# Fitting a minibinder to a bacterial macro domain

The binder covers a β-sheet edge on a bacterial macro domain-containing protein, along with neighbouring helices and a proline-bearing loop. It is 65 residues long, and its first strand pairs with that edge.

Target: MPVNPKCVIEIGIANAIHSAAGIEMREECSQYMDRRRAQYGKDYEEPNGQALLTAGYNLPAEHVIHTVGPIVYGKLTEDLKEDLRNCYKNVLKCCVEHGIRFVAFCCISTGEFHFPNDEAARIAVEEVRKFLEKHEENFDRILFNVFKDVDRALYQELV

Starting binder: VSILVYRASSPLSIVLADADDDDEIVPLDLTKPPTREQAERVARIWRRRGRPVASLPAAYLEALR

Predicted starting complex, target first:
């Protein structure tokens, strides 16, 4: 079967989207977690960096990819950096698996999750560029949707 | 493949783009209802993707009136 491009705006972010998308998205995510717990046990937790694709529901995006970024409670460790790298890798892998050719990232783990902005931006751009070395034909556009002036300056220098 | 940076106007925003037309970037502030202009741009993207405009979320249909 030929792959039909399903061009959508994707947001790889924490739970803020659920309020905007409405109850049906929460229900789909809840059903996913119910299936995982049925498969792996009631105490199963998703590791940091996992990616879950859902429909956009009340958002004007065809799909949303959900991921859980690391929270930095103290010093930034190499394990926390690897967790953030896995967010980008797994979102991009999810895009390839589902024929998604346009993805828009938020700034994962900065702000309330306290990941330093400069390190997060370096990881984000580096992971995207590394992934594209082998998968460039799978994408038309990758966009970093950034809010703070510091992030705009960082990402503009790195891309 | 192009890699782009877009400056969001709100911390709760998404960006909608037509993957077949690199020129149409629609930033959407999720804390506000869409404007008519924003809804018209989203409707254009829906039509280009072969999606019925009637399938837009209700806030967007309301803005198009």
């Amino acid at each position: 079967m030929p792959v039909n491009p399903k061009c959508v705006i994707e947001i790889g972010i924490a739970n803020a989207i659920h309020s905007a998308a409405g109850i049906e998205m929460r229900e789909e995510c809840s059903q996913y977690m119910d299936r995982r717990r049925a498969q792996y046990g009631k105490d199963y937790e998703e590791p940091n960096g996992q990616a879950l694709l859902t429909a956009g529901y009340n958002l004007p995006a065809e799909h949303v990819i959900h991921t859980v970024g690391p929270i930095v409670y103290g010093k930034l460790t190499e394990d926390l950096k690897e967790d953030l790298r896995n967010c980008y890798k797994n979102v991009l892998k999810c895009c390839v698996e589902h024929g998604i050719r346009f993805v828009a990232f938020c700034c994962i783990s900065t702000g309330e999750f306290h990941f330093p902005n400069d390190e997060a931006a370096r990881i984000a751009v580096e992971e995207v560029r590394k992934f594209l070395e082998k998968h460039e034909e799978n994408f038309d556009r990758i966009l970093f949707n950034v809010f703070k002036d510091v992030d705009r300056a960082l990402y503009q220098e790195l891309v | 493949v192009s890699i782009l940076v877009y400056r969001a106007s709100s911390p709760l925003s998404i960006v909608l783009a037509d993957a077949d037309d690199d020129d149409e970037i629609v930033p959407l502030d999720l804390t506000k209802p869409p404007t008519r202009e924003q809804a018209e741009r989203v409707a254009r993207i829906w039509r280009r993707r072969g999606r019925p405009v009637a399938s837009l979320p209700a806030a967007y249909l309301e803005a198009l009136r």

Every structure and binding verdict here comes from computation, not measurement. Each variant changes the best binder so far, the working design, and its changes are kept only if it ranks higher.

## Leu4Arg/Leu30Arg

How would Leu4Arg/Leu30Arg change the interaction with the target?

Result: It is predicted to weaken it.

The binder's Leu4 lies against target Arg141 and Leu143, and its Leu30 against Ala20 and Leu59. The variant cannot be placed reliably, perhaps because both arginines bring charge to greasy contacts, one beside another arginine.

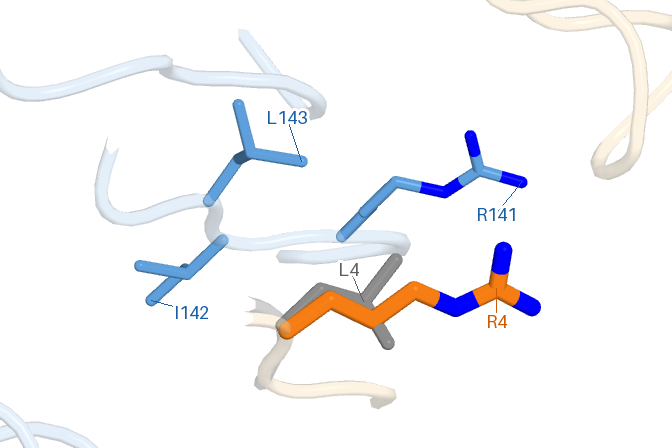
Leu4Arg near target Arg141 and Leu143, with the old side chain gray, the new one orange and target residues blue. Here and below, any dashes link polar atoms that lie close in one sampled model; the text counts only contacts that most of the models share.

## Tyr6Asp/Tyr60Phe

How should Tyr6Asp/Tyr60Phe rank against the working design?

Result: Below it in predicted binding.

The binder's Tyr6 covers target Leu143 from the pairing strand, while Tyr60 meets target Pro60. No dependable pose emerges. Aspartate, short and a poor strand former, is the likelier culprit.

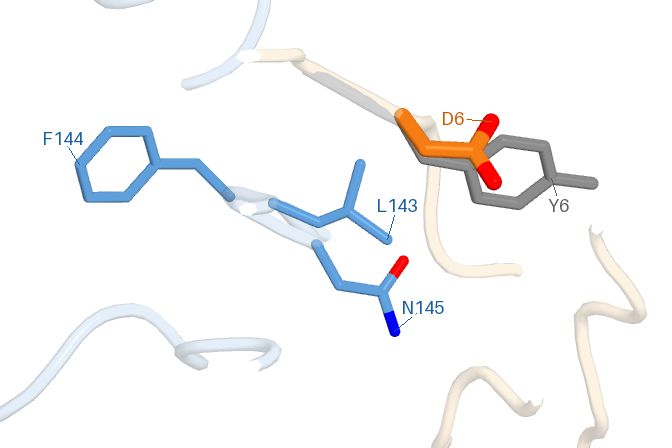
Tyr6Asp beside target Leu143, Phe144 and Asn145.

## Val42Ala/Arg49Trp/Arg51Tyr

Would ordering Val42Ala/Arg49Trp/Arg51Tyr give me a better binder?

Result: No, the prediction is a worse one.

In and just after the binder's first helix, Val42 grazes target Pro60, Arg49 touches Cys7 and Arg51 touches Glu62. With the variant's placement uncertain, contacts cannot assign blame.

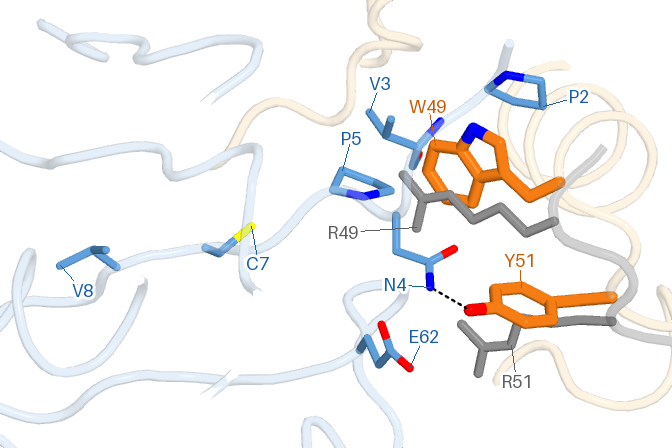
Arg49Trp/Arg51Tyr near target Cys7 and Glu62.

## Leu4Ser/Leu28Phe

Will Leu4Ser/Leu28Phe let the binder engage the target more strongly?

Result: Yes, more strongly in the model.

The binder's Ser4 keeps the backbone pairing and trades leucine's packing for a hydrogen bond to target Arg141. Phe28, in the third strand, stays on target Pro60. A small polar group may suit the arginine, though either change could be responsible. Both join the working design.

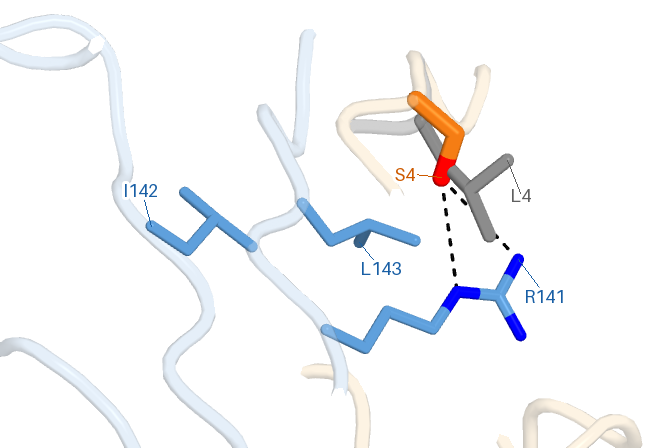
Leu4Ser beside target Arg141, Ile142 and Leu143.

## Leu12Phe/Ile25Ser/Leu30Gln

What is the expected outcome of Leu12Phe/Ile25Ser/Leu30Gln?

Result: Binding is likely much impaired.

The binder's loop leucines rest on the target helix around Ala16, and Ile25 covers target Phe102, Arg141 and Leu143. The variant finds no trustworthy pose, plausibly because two hydrophobic contacts turn polar.

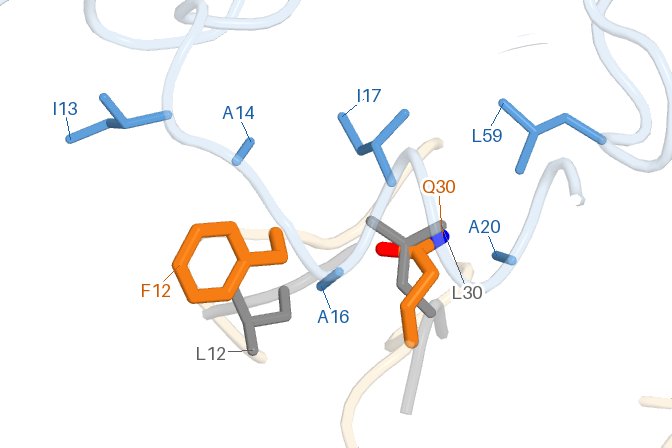
Leu30Gln/Leu12Phe near target Ile13, Ala16 and Ile17.

## Val5His/Leu16Gly

Can Val5His/Leu16Gly out-bind the working design?

Result: No, it is predicted to fall short.

The binder's His5 keeps valine's contacts with target Tyr155 and Gln156 but swaps Val159 for Phe144. Leu16 sits against target Val8, Pro60 and Ala61, whereas glycine hardly reaches the surface, probably leaving a gap.

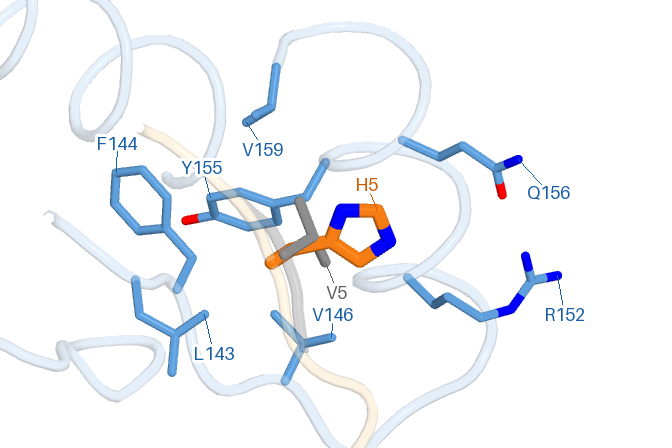
Val5His near target Phe144, Tyr155 and Val159.

## Ala17Pro

How would Ala17Pro change the interaction?

Result: It is predicted to strengthen it greatly.

In the binder's second strand, proline touches target Lys6 and Phe102 just as alanine does, so the contacts do not explain the gain. Its ring may fit more snugly or stiffen the backbone. Pro17 is carried forward.

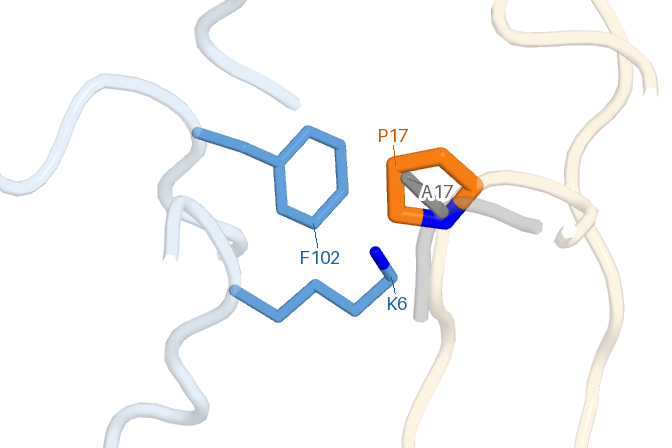
Ala17Pro against target Lys6 and Phe102.

## Val1Glu/Ile3Tyr/Arg51Gln

Where should Val1Glu/Ile3Tyr/Arg51Gln rank?

Result: Below the working design in modelled binding.

The binder's Glu1 gives up valine's hold around target Leu132 and Phe139, and Gln51 loses a salt bridge to target Glu24. Tyr3 retains isoleucine's packing and hydrogen-bonds to target Arg129, apparently too little compensation.

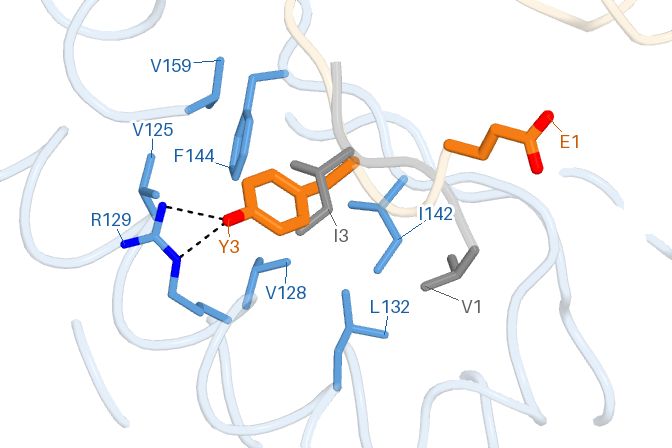
Ile3Tyr/Val1Glu near target Arg129, Leu132 and Phe144.

## Arg7Pro/Val15Phe

Would Arg7Pro/Val15Phe be a better binder to order?

Result: No, it is expected to be far worse.

The binder's Pro7 still touches target Arg152, without the charge repulsion, and Phe15 keeps valine's neighbours, target Leu143 and Asn145. Binder Ser13 loses its hydrogen bond to Asn145. Proline may distort the pairing strand, or phenylalanine may crowd the sheet.

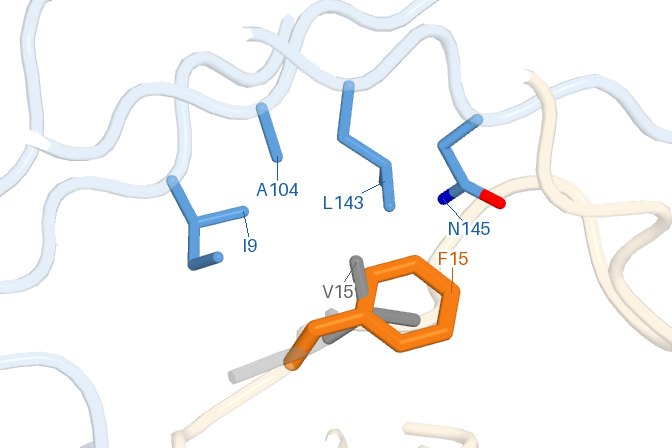
Val15Phe beside target Leu143 and Asn145.

## Ser9Ala/Pro17Tyr/Leu56Gln

Will Ser9Ala/Pro17Tyr/Leu56Gln engage the target more strongly?

Result: No, far less strongly by prediction.

The binder's Tyr17 keeps target Phe102 but exchanges Lys6 for Arg141. Loop positions 9 and 56 have only glancing contacts to lose, so removing the proline is the main suspect.

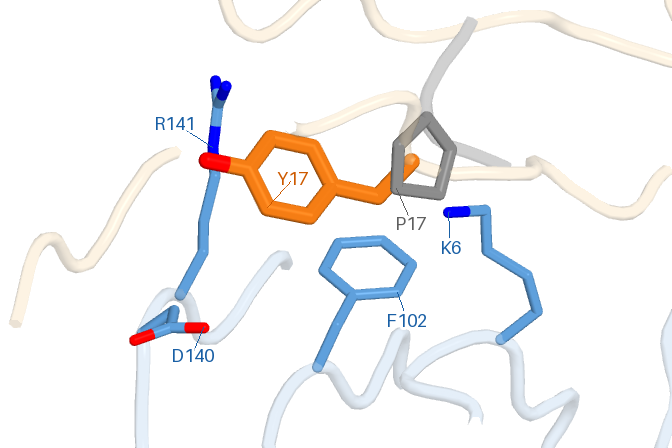
Pro17Tyr among target Lys6, Phe102 and Arg141.

## Arg7Tyr/Ser10Tyr

What should we expect from Arg7Tyr/Ser10Tyr?

Result: Binding is likely to be severely impaired.

The binder's Tyr7 drops the repulsion with target Arg152 and reaches Val146, while Tyr10, like serine, only brushes target Phe147. Binder Ile3 and Val5 each lose a contact, suggesting that added bulk shifts the strand.

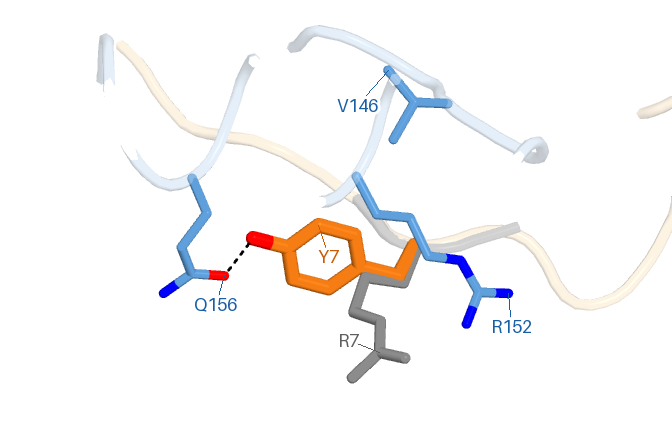
Arg7Tyr near target Val146, Arg152 and Gln156.

## Ser10Arg/Ile14Met

Can Ser10Arg/Ile14Met beat the working design?

Result: No, predicted binding falls far short.

The binder's Ile14 nestles against target Val8 and Pro60, but methionine leaves both for Ile17. Arg10 remains marginal at target Phe147. Branched isoleucine may better support the second strand and its packing.

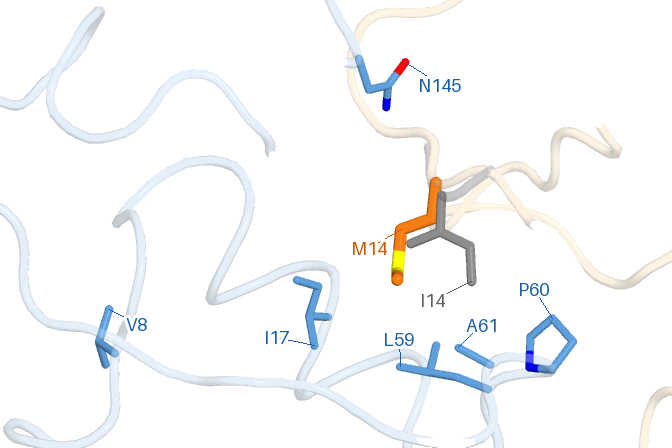
Ile14Met among target Val8, Ile17 and Pro60.

## Val1Glu/Pro17Val

What would Val1Glu/Pro17Val do to the interaction?

Result: It would weaken it sharply in the model.

The binder's Glu1 again makes no lasting contact, and neighbouring Ser2 loses its backbone bond to target Asp140. Val17 keeps target Phe102 but not Lys6. A frayed strand end and the missing proline could both contribute.

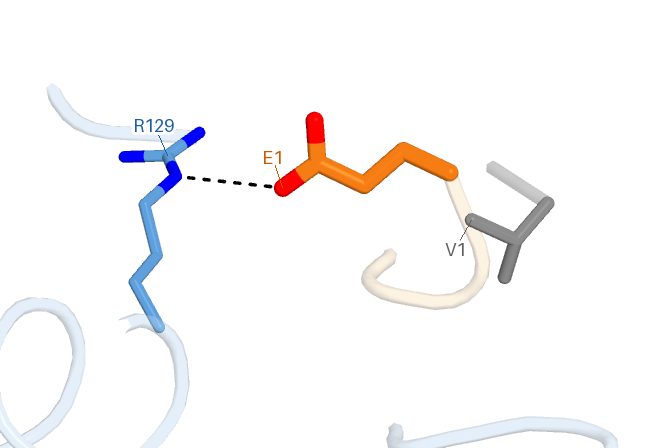
Val1Glu near target Arg129, with the old binder laid onto the new pose.

## Val1Ile/Arg49Leu/Arg51His

How should Val1Ile/Arg49Leu/Arg51His be ranked?

Result: Far below the working design in predicted binding.

The binder's Ile1 extends valine's contacts to target Arg141 and Ile142. However, Leu49 and His51 forfeit salt bridges to target Glu62 and Glu24, respectively. Losing both positive charges may hurt, though isoleucine is not cleared.

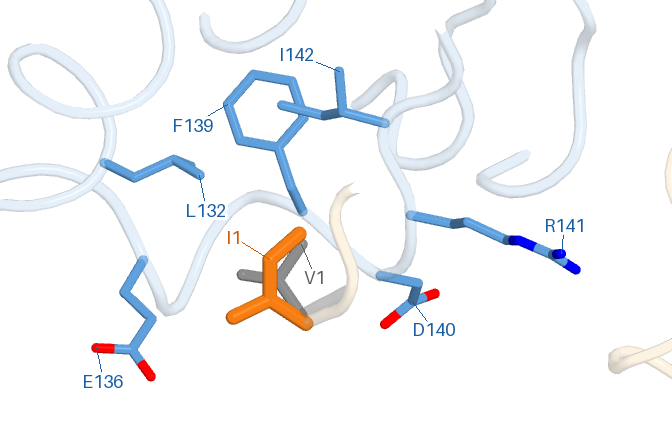
Val1Ile near target Leu132, Phe139 and Ile142.

## Arg7Leu/Ala8Gly/Ile45Thr

Would ordering Arg7Leu/Ala8Gly/Ile45Thr improve my binder?

Result: No, it is predicted to be much worse.

The binder's Leu7 adds packing on target Val146 and Phe147. Gly8 keeps its backbone pairing but loses alanine's contacts with target Phe147 and Arg152, and Thr45 lets go of target Pro60, Ala61 and Glu62. Those losses plausibly dominate.

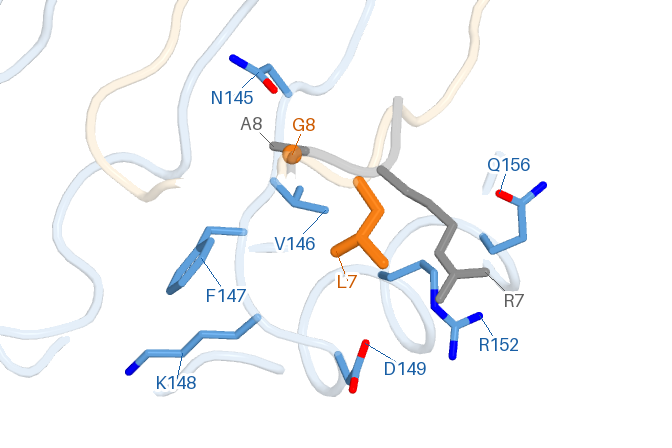
Arg7Leu/Ala8Gly near target Val146, Phe147 and Arg152.

## Arg7Leu/Leu12Asp/Arg49Thr

Will Arg7Leu/Leu12Asp/Arg49Thr grip the target more strongly?

Result: Yes, according to the prediction.

The binder's Leu7 again packs against target Val146, Phe147 and Arg152, free of arginine's repulsion. Asp12 stays on target Ala16, and Thr49 surrenders the Glu62 salt bridge. Leucine is a plausible source of the gain, but is never tested alone. All three changes are kept.

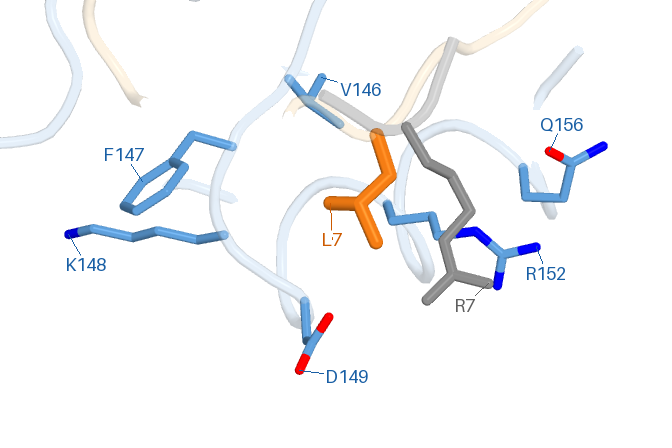
Arg7Leu against target Val146, Phe147 and Arg152.

## Val1Ile/Leu7His

What is the outlook for Val1Ile/Leu7His?

Result: Binding is likely greatly impaired.

The binder's Ile1 again widens its contacts. His7 hydrogen-bonds to target Asp149 and the Phe147 backbone but leaves Val146, while binder Ile14 slips off target Val8 and Ile17. The new polar bonds may not repay the lost packing.

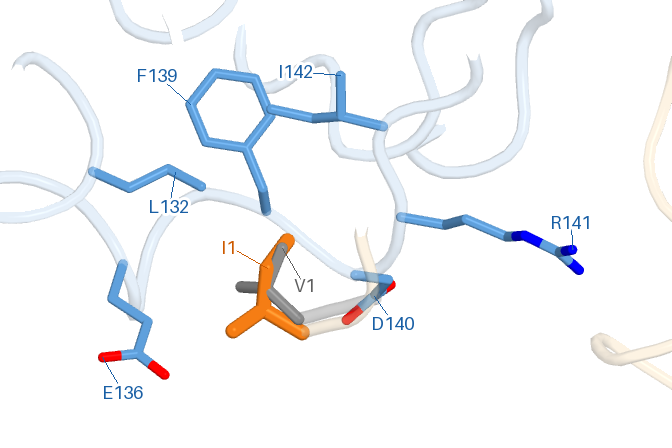
Val1Ile near target Leu132, Phe139 and Arg141.

## Leu56Glu

Can Leu56Glu out-bind the working design?

Result: No, it falls short in the model.

The binder's Leu56 only skims target Asn58, and glutamate makes no stable contact. Binder Ser55 gains a hydrogen bond to target Glu24, but Arg51 loses its salt bridge there, suggesting that the new charge disturbs this loop.

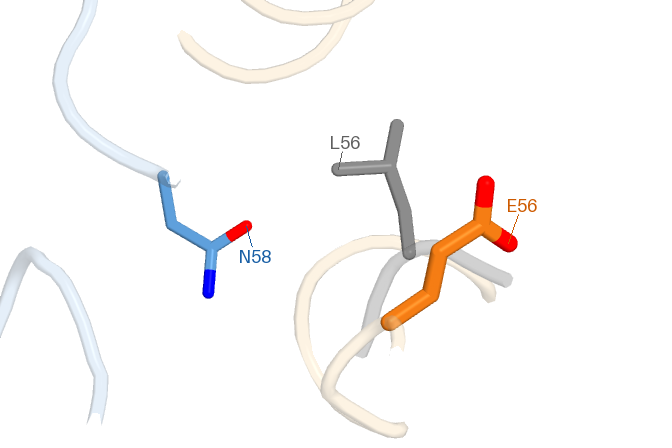
Leu56Glu near target Asn58.

## The final design

The best design carries Leu4Ser/Arg7Leu/Leu12Asp/Ala17Pro/Leu28Phe/Arg49Thr. Its interface is confidently modelled, and it is predicted to bind far better than the start.

Final binder: VSISVYLASSPDSIVLPDADDDDEIVPFDLTKPPTREQAERVARIWRRTGRPVASLPAAYLEALR

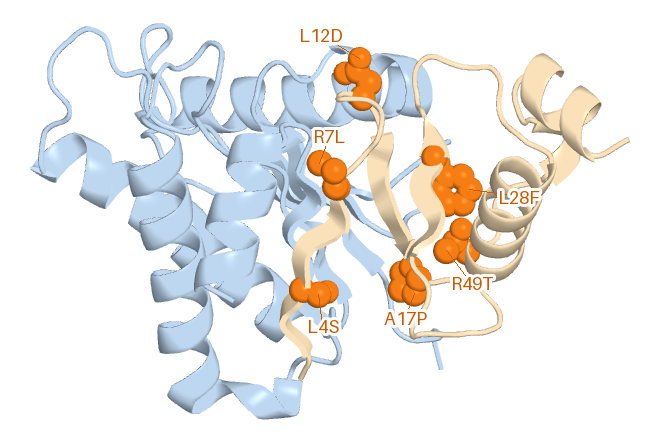
The final complex, with the target pale blue, the binder pale orange and changed side chains as orange spheres.

## What this target wants

The predictions favor a binder strand whose positions 2, 4, 6 and 8 pair with the target backbone from Asp140 to Val146. Along it, they favor valine at binder positions 1 and 5, isoleucine at 3, serine at 4, tyrosine at 6, leucine at 7 and alanine at 8.

Binder Pro17, against target Lys6 and Phe102, is the only gain isolated to one change. The models also favor hydrophobic side chains at binder positions 14, 16, 28 and 45 around target Pro60, at 25 over Leu143 and at 30 near Ala16. Binder Arg51 appears worth keeping for target Glu24, while the salt bridge from position 49 is expendable.

Avoid glutamate at binder position 56. More tentatively, since these changes come in groups, avoid replacing Val1 or Pro17, putting proline or aromatic rings at 7, and trading hydrophobic packing for glycine or polar groups at 16, 25, 30 or 45.